# Reading an Interface: An Antibody Fv on a PH Domain-Containing Protein

Our target is a PH domain-containing protein from Micromonospora, and the site poses a mixed chemical problem. Strand residues Leu55, Val57, Phe60 and Val61 offer a greasy surface, and helix residues Met21 and Trp22 add more. Yet Arg49, Arg52 and Arg79 put positive charge among them, with Glu19 nearby. A binder must bury nonpolar side chains here while coping with those charges. Everything that follows, structures and outcomes alike, is computed by a model and likely at best; none of it has been measured.

Target sequence: MASTALTADHLHIRFTAGERMWIRREHLTVPLTAVRDATAVTEPLRLARGARSGLAVSGFVKIGTWGVLGGPRQLVSARAGQPGLHLTVDRAVTGYDEILLSDPTAPTVADAIRHATRSRP

Starting antibody, heavy and light chains: VH: EVQLQQPGPVLVKPGASVRMSCKASGYTFTDYPMNWVKQSHGKSLEWIGIILPDDGRTKYNQKFKGKATLTVDTSSSTAYMELNSLTSEDSAVYYCTRMHFAINPENQTAYWGQGTSVTVSS VL: DVVLTQTPLSLPVNIGDQASISCKSTKSLVDSYGNTYLDWYLQKPGQSPQLLIYLGSNRASGVPDRFSGSGSGTDFTLKISRVEAEDLGVYYCFQHADNFTFGSGTKLEIK

The predicted pose of the binder on its target:
């Protein structure tokens, strides 16, 4: 589904056509200065909360935006049975409070982001 | 133009299995979930299950677990449903559908195949 | 499991009449922020279902404004202000709050 590419200064997230229908974006570029935390989680679906704008099938898949009427605004592309990346980000810069992405390589990507952000005050 | 093409009517014997196709065109097949719906004669619609074509993951209505099996062939942009151990209660029209769940004005359309009629008789 | 019950099962009308169809859910389909996870479909004779109303009250593309959806919690209504011949068929409510469930159906037919 969604893919990530990490550079020295940015995390680039690219969405498929199906995700674009629900998320209304082709991509999101996140400056690493806007990342407050990055963790790998085993069940990213559990972390989506609040009212949604998108696809949800209970215990299976969530794609879209959560928190649309209150609470943390979450960008979500999550599937059951895969680990995921959980980012806490600057809403003023990114338009979201959190980003939740299923990614089989989430532990490695989360570590890389944390390492890159530790070199910044 | 999005199209979901399904085969015409099939007649099968009790106890047999049937596998029906849903050929998708006009969009990127692996980017959208595919749903299957049963419509028995004179009865309402029943959701059977959903498949994500990019990794083949499925979820079924509990009523259809063990009865229906959903698969895809991404190289041909085709979704499949197999029904096993057929009885007269399985006689119905079966639709594939790319259902609408978006909360935005640009994607306010659902796409349905024309349906495959399955008749189970001896 | 969410069950949707529609009334009436059959609704005979004259062209030009107002029509009203009820859908009742065994569980709330409206979240605390007012989002309604209920859609309406029309299946015309010999055709596949087509989307009329999504998220309680929004008309799908190309649907005339004589169709309106309303409701709260577990009780939802589809109204047709003036029935036309092309409106005849079976109407289904559909929920996507917890898995996916269709209503029992309401046949709109000429008296």
């Amino acid at each position: 589904m969604a893919s990530t590419a990490l550079t020295a200064d940015h995390l680039h997230i690219r969405f498929t056509a199906g995700e674009r229908m629900w998320i209304r974006r082709e991509h999101l570029t996140v400056p690493l200065t806007a990342v407050r935390d990055a963790t790998a989680v085993t069940e990213p679906l559990r972390l989506a909360r609040g009212a949604r704008s998108g696809l949800a099938v209970s215990g299976f898949v969530k794609i879209g935006t959560w928190g649309v009427l209150g609470g943390p605004r979450q960008l979500v592309s999550a599937r059951a049975g895969q680990p995921g990346l959980h980012l806490t980000v600057d809403r003023a810069v990114t338009g979201y409070d959190e980003i939740l992405l299923s990614d089989p390589t989430a532990p490695t990507v989360a570590d890389a982001i944390r390492h890159a952000t530790r070199s910044r005050p | 133009e999005v199209q979901l093409q399904q085969p015409g009517p099939v007649l099968v014997k009790p106890g047999a299995s049937v596998r029906m196709s849903c050929k998708a065109s006009g969009y990127t097949f692996t980017d959208y979930p595919m749903n299957w719906v049963k419509q028995s004669h004179g009865k309402s619609l029943e959701w059977i299950g959903i498949i994500l074509p990019d990794d083949g993951r499925t979820k079924y209505n509990q009523k259809f677990k063990g009865k229906a099996t959903l698969t895809v062939d991404t190289s041909s942009s085709t979704a499949y449903m197999e029904l096993n151990s057929l009885t007269s209660e399985d006689s119905a029209v079966y639709y594939c559908t790319r259902m609408h769940f978006a909360i935005n004005p640009e994607n306010q359309t659902a796409y349905w195949g024309q349906g495959t009629s399955v008749t189970v008789s001896s | 499991d969410v069950v949707l019950t529609q009334t009436p099962l059959s609704l005979p009308v004259n062209i030009g009449d107002q029509a009203s169809i009820s859908c009742k859910s065994t569980k709330s389909l409206v979240d605390s922020y007012g989002n309604t996870y209920l859609d309406w479909y029309l299946q015309k004779p010999g055709q596949s279902p087509q989307l009329l109303i999504y998220l309680g009250s929004n008309r799908a593309s190309g649907v005339p404004d004589r169709f309106s959806g309303s409701g709260s919690g577990t009780d939802f209504t589809l109204k047709i202000s003036r029935v036309e011949a092309e409106d005849l068929g079976v109407y289904y409510c559909f929920q996507h709050a917890d898995n996916f469930t269709f209503g029992s159906g309401t046949k709109l037919e000429i008296k």

## 1. Heavy Leu52→Ile / light Tyr33→Lys

The first mutant changes heavy Leu52, in CDR-H2, and light Tyr33, in CDR-L1. It is predicted to bind far worse than the starting design, which remains the best design so far. In that design, Leu52 packs against target Phe60, Val61 and Arg79, while Tyr33 rests on Ala51 and Leu69. For the mutant, the model finds no placement it trusts, so there are no new contacts to read. Lysine may be part of the trouble, since it brings a charge to a spot where an aromatic ring met nonpolar side chains.

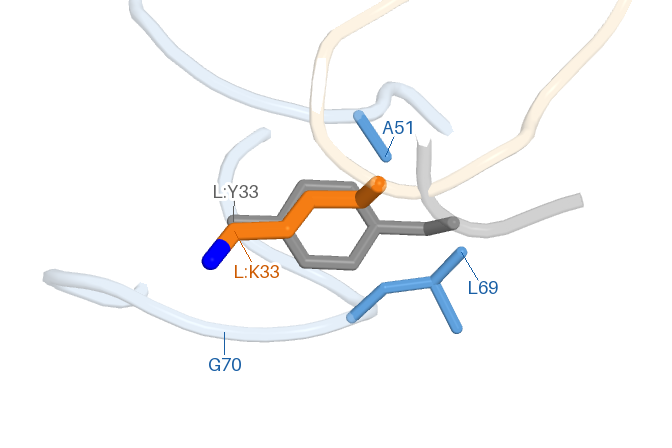
Light Tyr33→Lys, with target residues Ala51, Leu69 and Gly70. Only one of the repeated predictions is pictured each time, with dashes for its possible hydrogen bonds; the discussion ignores those that don't recur across predictions.

## 2. Heavy Arg57→Leu / Thr58→Val

Both mutations fall in CDR-H2. The predicted effect is positive and large, and this mutant becomes the best design so far. Arg57 packs on Phe60 and Arg79 and its side chain hydrogen-bonds to the backbone of Ala80, but it also sets one positive charge beside another, at Arg79. Leu57 gives up the hydrogen bond and keeps the packing. Position 58 only grazes Phe60, before and after. The binder also shifts: heavy Tyr32 now packs on Trp22, and heavy Phe101 gains a backbone-to-backbone hydrogen bond with Ala56. Relief from the clash of charges is a reasonable inference for the gain.

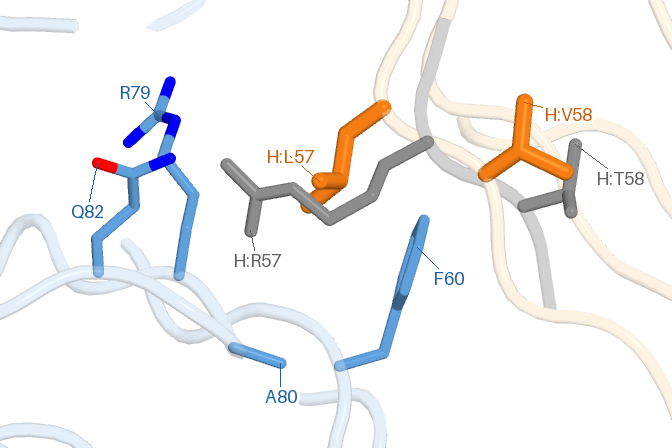
Heavy Arg57→Leu and Thr58→Val, with target residues Phe60, Arg79, Ala80 and Gln82.

## 3. Heavy Asp31→Leu / Leu52→Tyr / Asp55→Gln

This mutant scores far below the best design so far in the prediction, and is set aside. Before the change, Asp31 in CDR-H1 packs on Met21 and its backbone hydrogen-bonds to Trp22, Leu52 packs on Phe60, and Asp55 forms a salt bridge with Arg79. Afterwards the model cannot settle the complex. Tyrosine, larger and more polar than leucine, may suit the Phe60 surface poorly, but three changes at once leave the cause open.

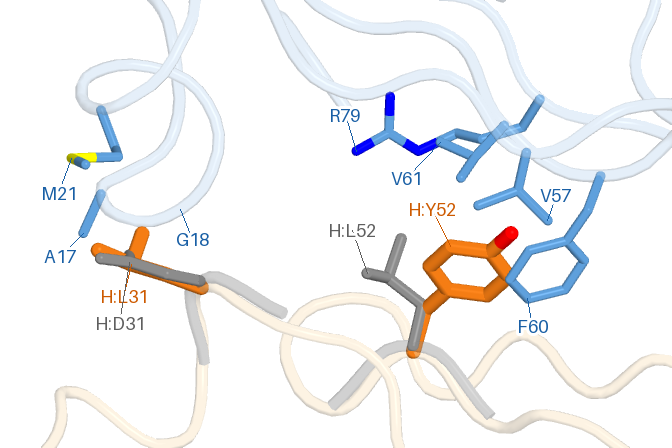
Heavy Asp31→Leu and Leu52→Tyr, laid onto the earlier design's pose, with target residues Ala17, Gly18, Met21, Val57, Phe60, Val61 and Arg79.

## 4. Heavy His100→Val / light Ala97→Gly / Asn99→Pro

Here one mutation sits in CDR-H3 and two in CDR-L3. The mutant comes out plainly ahead in the prediction and becomes the best design so far. Curiously, none of the three residues does much at the interface: heavy 100 and light 99 have no lasting contact in either version, and light 97 just brushes Ser58. What changes is their neighbor, light Asp98, which now packs on Ser58 and Gly59. Glycine and proline on either side may reshape the loop, but the contacts do not settle the matter.

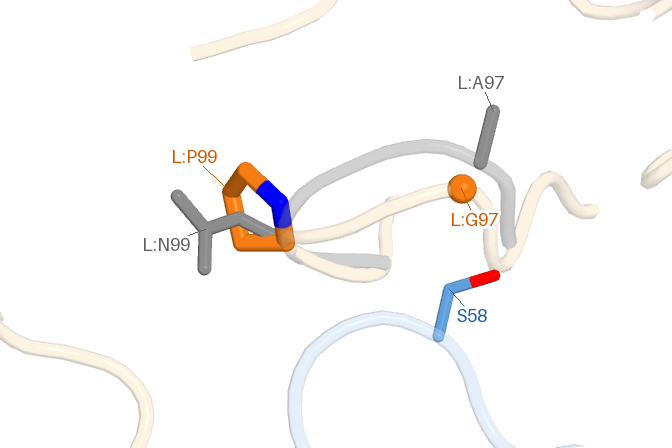
Light Ala97→Gly and Asn99→Pro, with target residue Ser58.

## 5. Heavy Asp31→Glu / Pro33→Ala

Two CDR-H1 mutations make this mutant, and together they are predicted to impair binding badly. The best design so far stands. In it, Asp31 packs on Met21 with its backbone hydrogen-bonded to Trp22, and Pro33 packs on Leu55. The mutant has no reliable predicted pose. Alanine is smaller than proline and offers Leu55 less nonpolar surface, which may matter, though this pairing cannot separate the two changes.

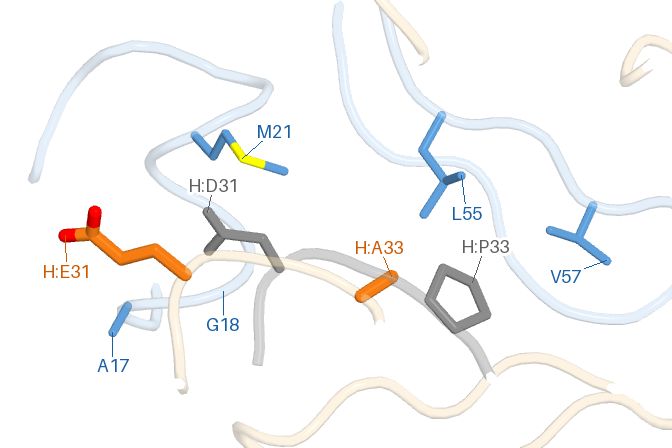
Heavy Asp31→Glu and Pro33→Ala, with target residues Ala17, Gly18, Met21, Leu55 and Val57.

## 6. Heavy Tyr32→Val / Phe101→Tyr

One mutation is in CDR-H1, the other in CDR-H3. Binding is predicted to be far worse, so the best design so far is kept. Val32 still touches Trp22 and adds Met21. Phe101, however, had packed on Val57 and shared a backbone-to-backbone hydrogen bond with Ala56; Tyr101 loses both, packing on Leu55 instead while its backbone bonds to Arg52. Nearby, heavy Ala102 leaves Trp22 for Gly54. The added hydroxyl may be unwelcome beside nonpolar Val57.

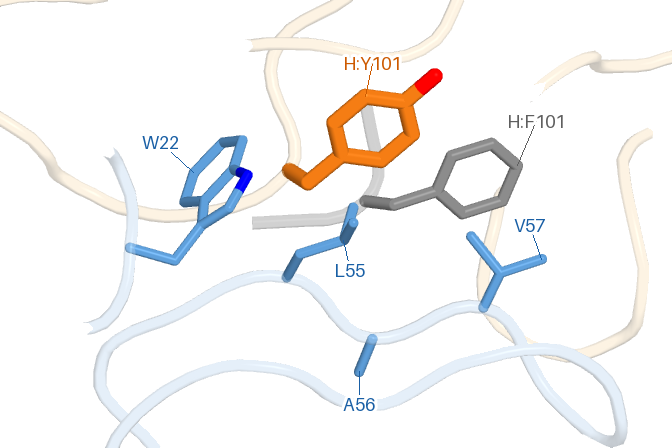
Heavy Phe101→Tyr, with target residues Trp22, Leu55, Ala56 and Val57.

## 7. Heavy Ile51→Trp / light Asp98→Gly

This mutant pairs a CDR-H2 mutation with one in CDR-L3. The predicted effect is strongly negative, and the best design so far does not change. Ile51 makes only a glancing contact with Phe60, whereas Asp98 packs on Ser58 and Gly59. With both replaced, the model no longer commits to a pose. Tryptophan may simply be too large for its place, and glycine has no side chain with which to pack; either could contribute.

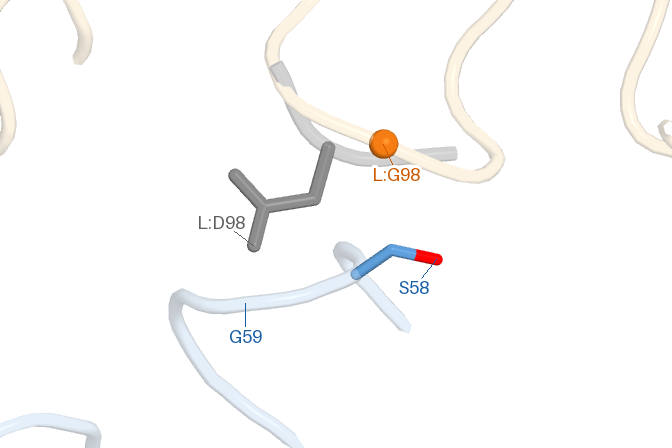
Light Asp98→Gly, laid onto the earlier design's pose, with target residues Ser58 and Gly59.

## 8. Light Tyr33→Asn / Asp98→Asn

Both mutations are on the light chain, and the mutant is predicted to bind worse than the best design so far, which we keep. In that design Tyr33 packs on Arg49 and Gly50. Asn33 gains a side-chain hydrogen bond to the backbone of Gly50 but no longer packs on Arg49. Asn98 holds on to Ser58 and loses Gly59. Asparagine is smaller than tyrosine and has no aromatic ring, so the new hydrogen bond may not repay the lost packing.

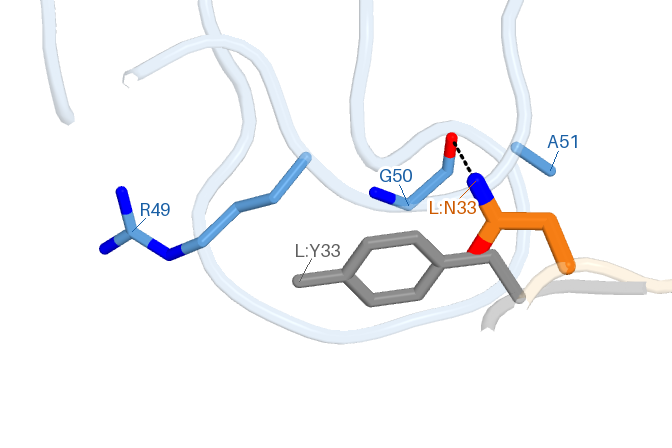
Light Tyr33→Asn, with target residues Arg49, Gly50 and Ala51.

## 9. Heavy Asp31→Glu / Asp55→Gly

The glutamate at heavy 31 returns, now beside a CDR-H2 mutation. This mutant scores above the best design so far in the prediction and takes its place. Glu31 keeps the contact with Met21 and the backbone hydrogen bond to Trp22, and adds Gly18, perhaps because its side chain is longer. Gly55 abandons a salt bridge with Arg79 and touches nothing steadily, but heavy Asp54 still bridges to that arginine. Heavy Leu52 also regains packing on Arg79. Which mutation helps remains unresolved.

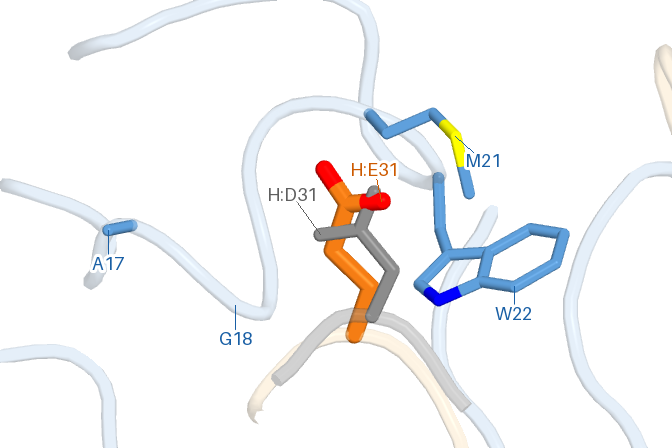
Heavy Asp31→Glu, with target residues Ala17, Gly18, Met21 and Trp22.

## 10. Heavy Leu57→Gln / Phe101→Ile / Ile103→Phe

With one mutation in CDR-H2 and two in CDR-H3, this mutant comes out behind in the prediction; the best design so far holds. Gln57 keeps Phe60 and swaps packing on Arg79 for a hydrogen bond to it. Ile101 retains its contacts with Val57 and Ala56 and adds Leu55. Phe103 keeps Arg52 and gains Ala56, plus a backbone-to-backbone hydrogen bond with Gly54. More contacts, then, but no predicted benefit. Glutamine's polarity beside Phe60 is one possible cost.

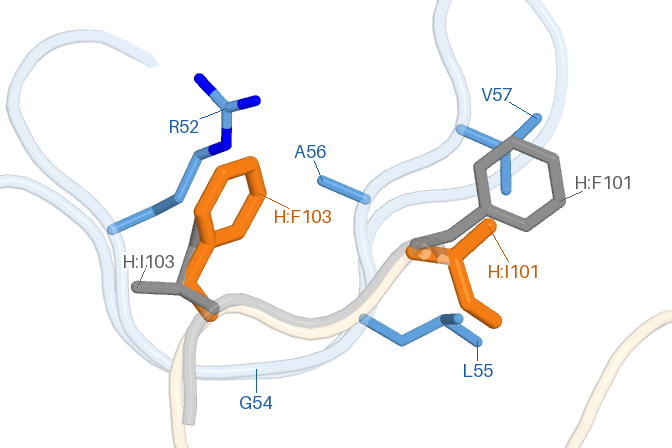
Heavy Phe101→Ile and Ile103→Phe, with target residues Arg52, Gly54, Leu55, Ala56 and Val57.

## 11. Heavy Phe101→Ile / light Tyr33→Phe

Isoleucine appears again at heavy 101, this time with a light-chain partner. The mutant is predicted to impair binding, and the best design so far carries on. The listed contacts barely explain it: Ile101 still packs on Val57 and bonds to Ala56 through the backbone, Phe33 still packs on Arg49 and Gly50, and heavy Ile50 even gains Val57. One mutation removes an aromatic ring and the other a hydroxyl, and either loss might count.

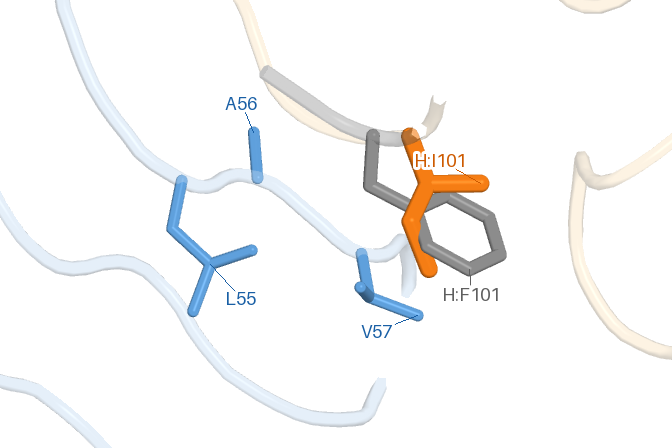
Heavy Phe101→Ile, with target residues Leu55, Ala56 and Val57.

## 12. Heavy Leu52→Thr / light Gly97→Arg

The predicted effect of this CDR-H2 and CDR-L3 pair is negative, so the best design so far is unchanged. Thr52 still packs on Phe60 and Arg79 but loses Val61, which fits its smaller, more polar side chain. Arg97 gains a backbone hydrogen bond to Ser58. Elsewhere, heavy Asp54 drops its hydrogen bond to Thr16.

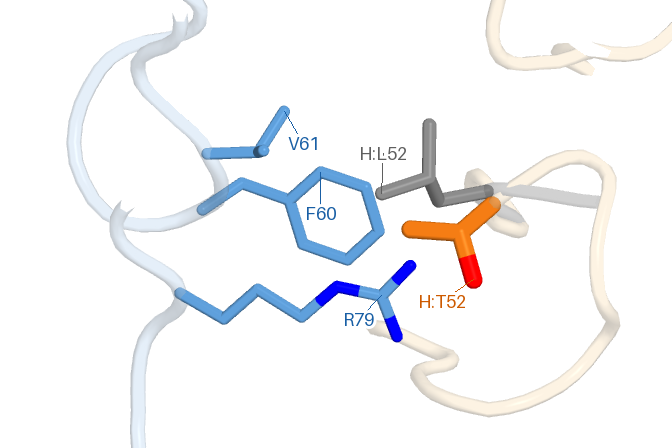
Heavy Leu52→Thr, with target residues Phe60, Val61 and Arg79.

## 13. Heavy Val58→Thr / Ile103→Val

These two mutations, in CDR-H2 and CDR-H3, leave predicted binding about level, and the best design so far is retained. Thr58 grazes Phe60 just as Val58 does, and Val103 packs on Arg52 just as Ile103 does. Both swaps are modest in size, which may be why so little moves.

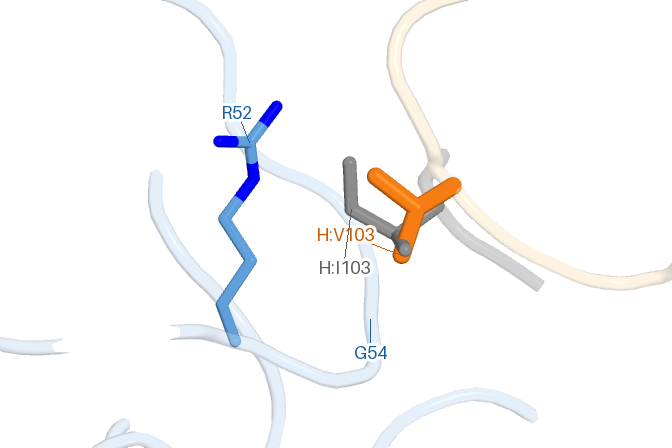
Heavy Ile103→Val, with target residues Arg52 and Gly54.

## 14. Heavy Phe101→Leu / light Phe100→Gly

This mutant alters one phenylalanine on each chain and is predicted to bind far worse; the best design so far survives. Leu101 keeps Val57 and the backbone pairing with Ala56, and even adds Leu55. Light Phe100, by contrast, had packed on Val57, and Gly100 touches nothing steadily. Light Asn35 also loses its hydrogen bond to Arg52. Losing a whole aromatic side chain from a nonpolar contact is the likelier culprit, though the pair is not separated.

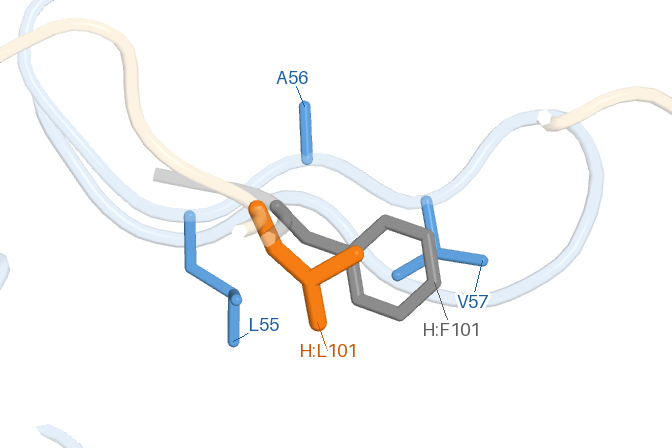
Heavy Phe101→Leu, with target residues Leu55, Ala56 and Val57.

## The design that stands

The overall best is the mutant with heavy Asp31→Glu / Asp55→Gly, built on the earlier gains. It is predicted to bind far better than the starting design.

Final antibody, heavy and light chains: VH: EVQLQQPGPVLVKPGASVRMSCKASGYTFTEYPMNWVKQSHGKSLEWIGIILPDGGLVKYNQKFKGKATLTVDTSSSTAYMELNSLTSEDSAVYYCTRMVFAINPENQTAYWGQGTSVTVSS VL: DVVLTQTPLSLPVNIGDQASISCKSTKSLVDSYGNTYLDWYLQKPGQSPQLLIYLGSNRASGVPDRFSGSGSGTDFTLKISRVEAEDLGVYYCFQHGDPFTFGSGTKLEIK

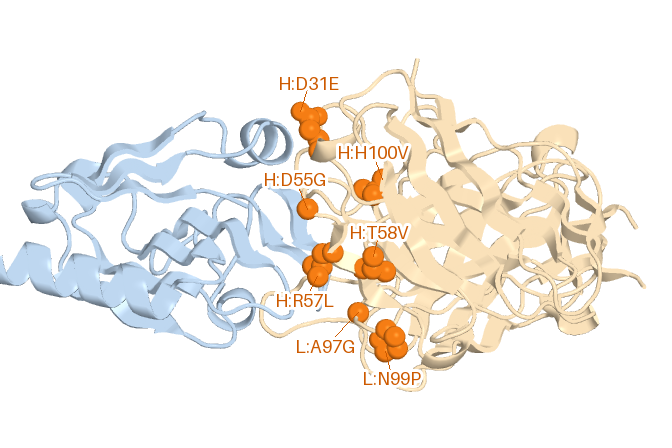
The whole final complex, target pale blue and binder pale orange, with the side chains that differ from the start as orange spheres.

## What this target wants from a binder

The predictions favor a nonpolar core on the heavy chain. Leucine at 52 and 57 covers Phe60 and reaches Arg79; isoleucine, tyrosine and threonine at 52, and arginine and glutamine at 57, all belong to lower-ranked designs. Phenylalanine at 101 faces Val57, and tyrosine, isoleucine and leucine there all fare worse in company. Pro33, against Leu55, also looks worth keeping.

On the light chain, the predictions favor tyrosine at 33, over Arg49 and Gly50, and phenylalanine at 100, on Val57. Asp98 seems useful beside Ser58.

For charge, they favor keeping heavy Asp54 near Arg79, though it is never varied. A second acid at 55 appears dispensable, at least with Glu31 present. Heavy 58 and 103 tolerate small swaps.

What to avoid, then, is positive charge beside Arg79, polar or ill-sized replacements over Phe60, and the loss of aromatic rings near Val57. Since every mutant here combines mutations, these remain leanings, and single changes would be the way to test them.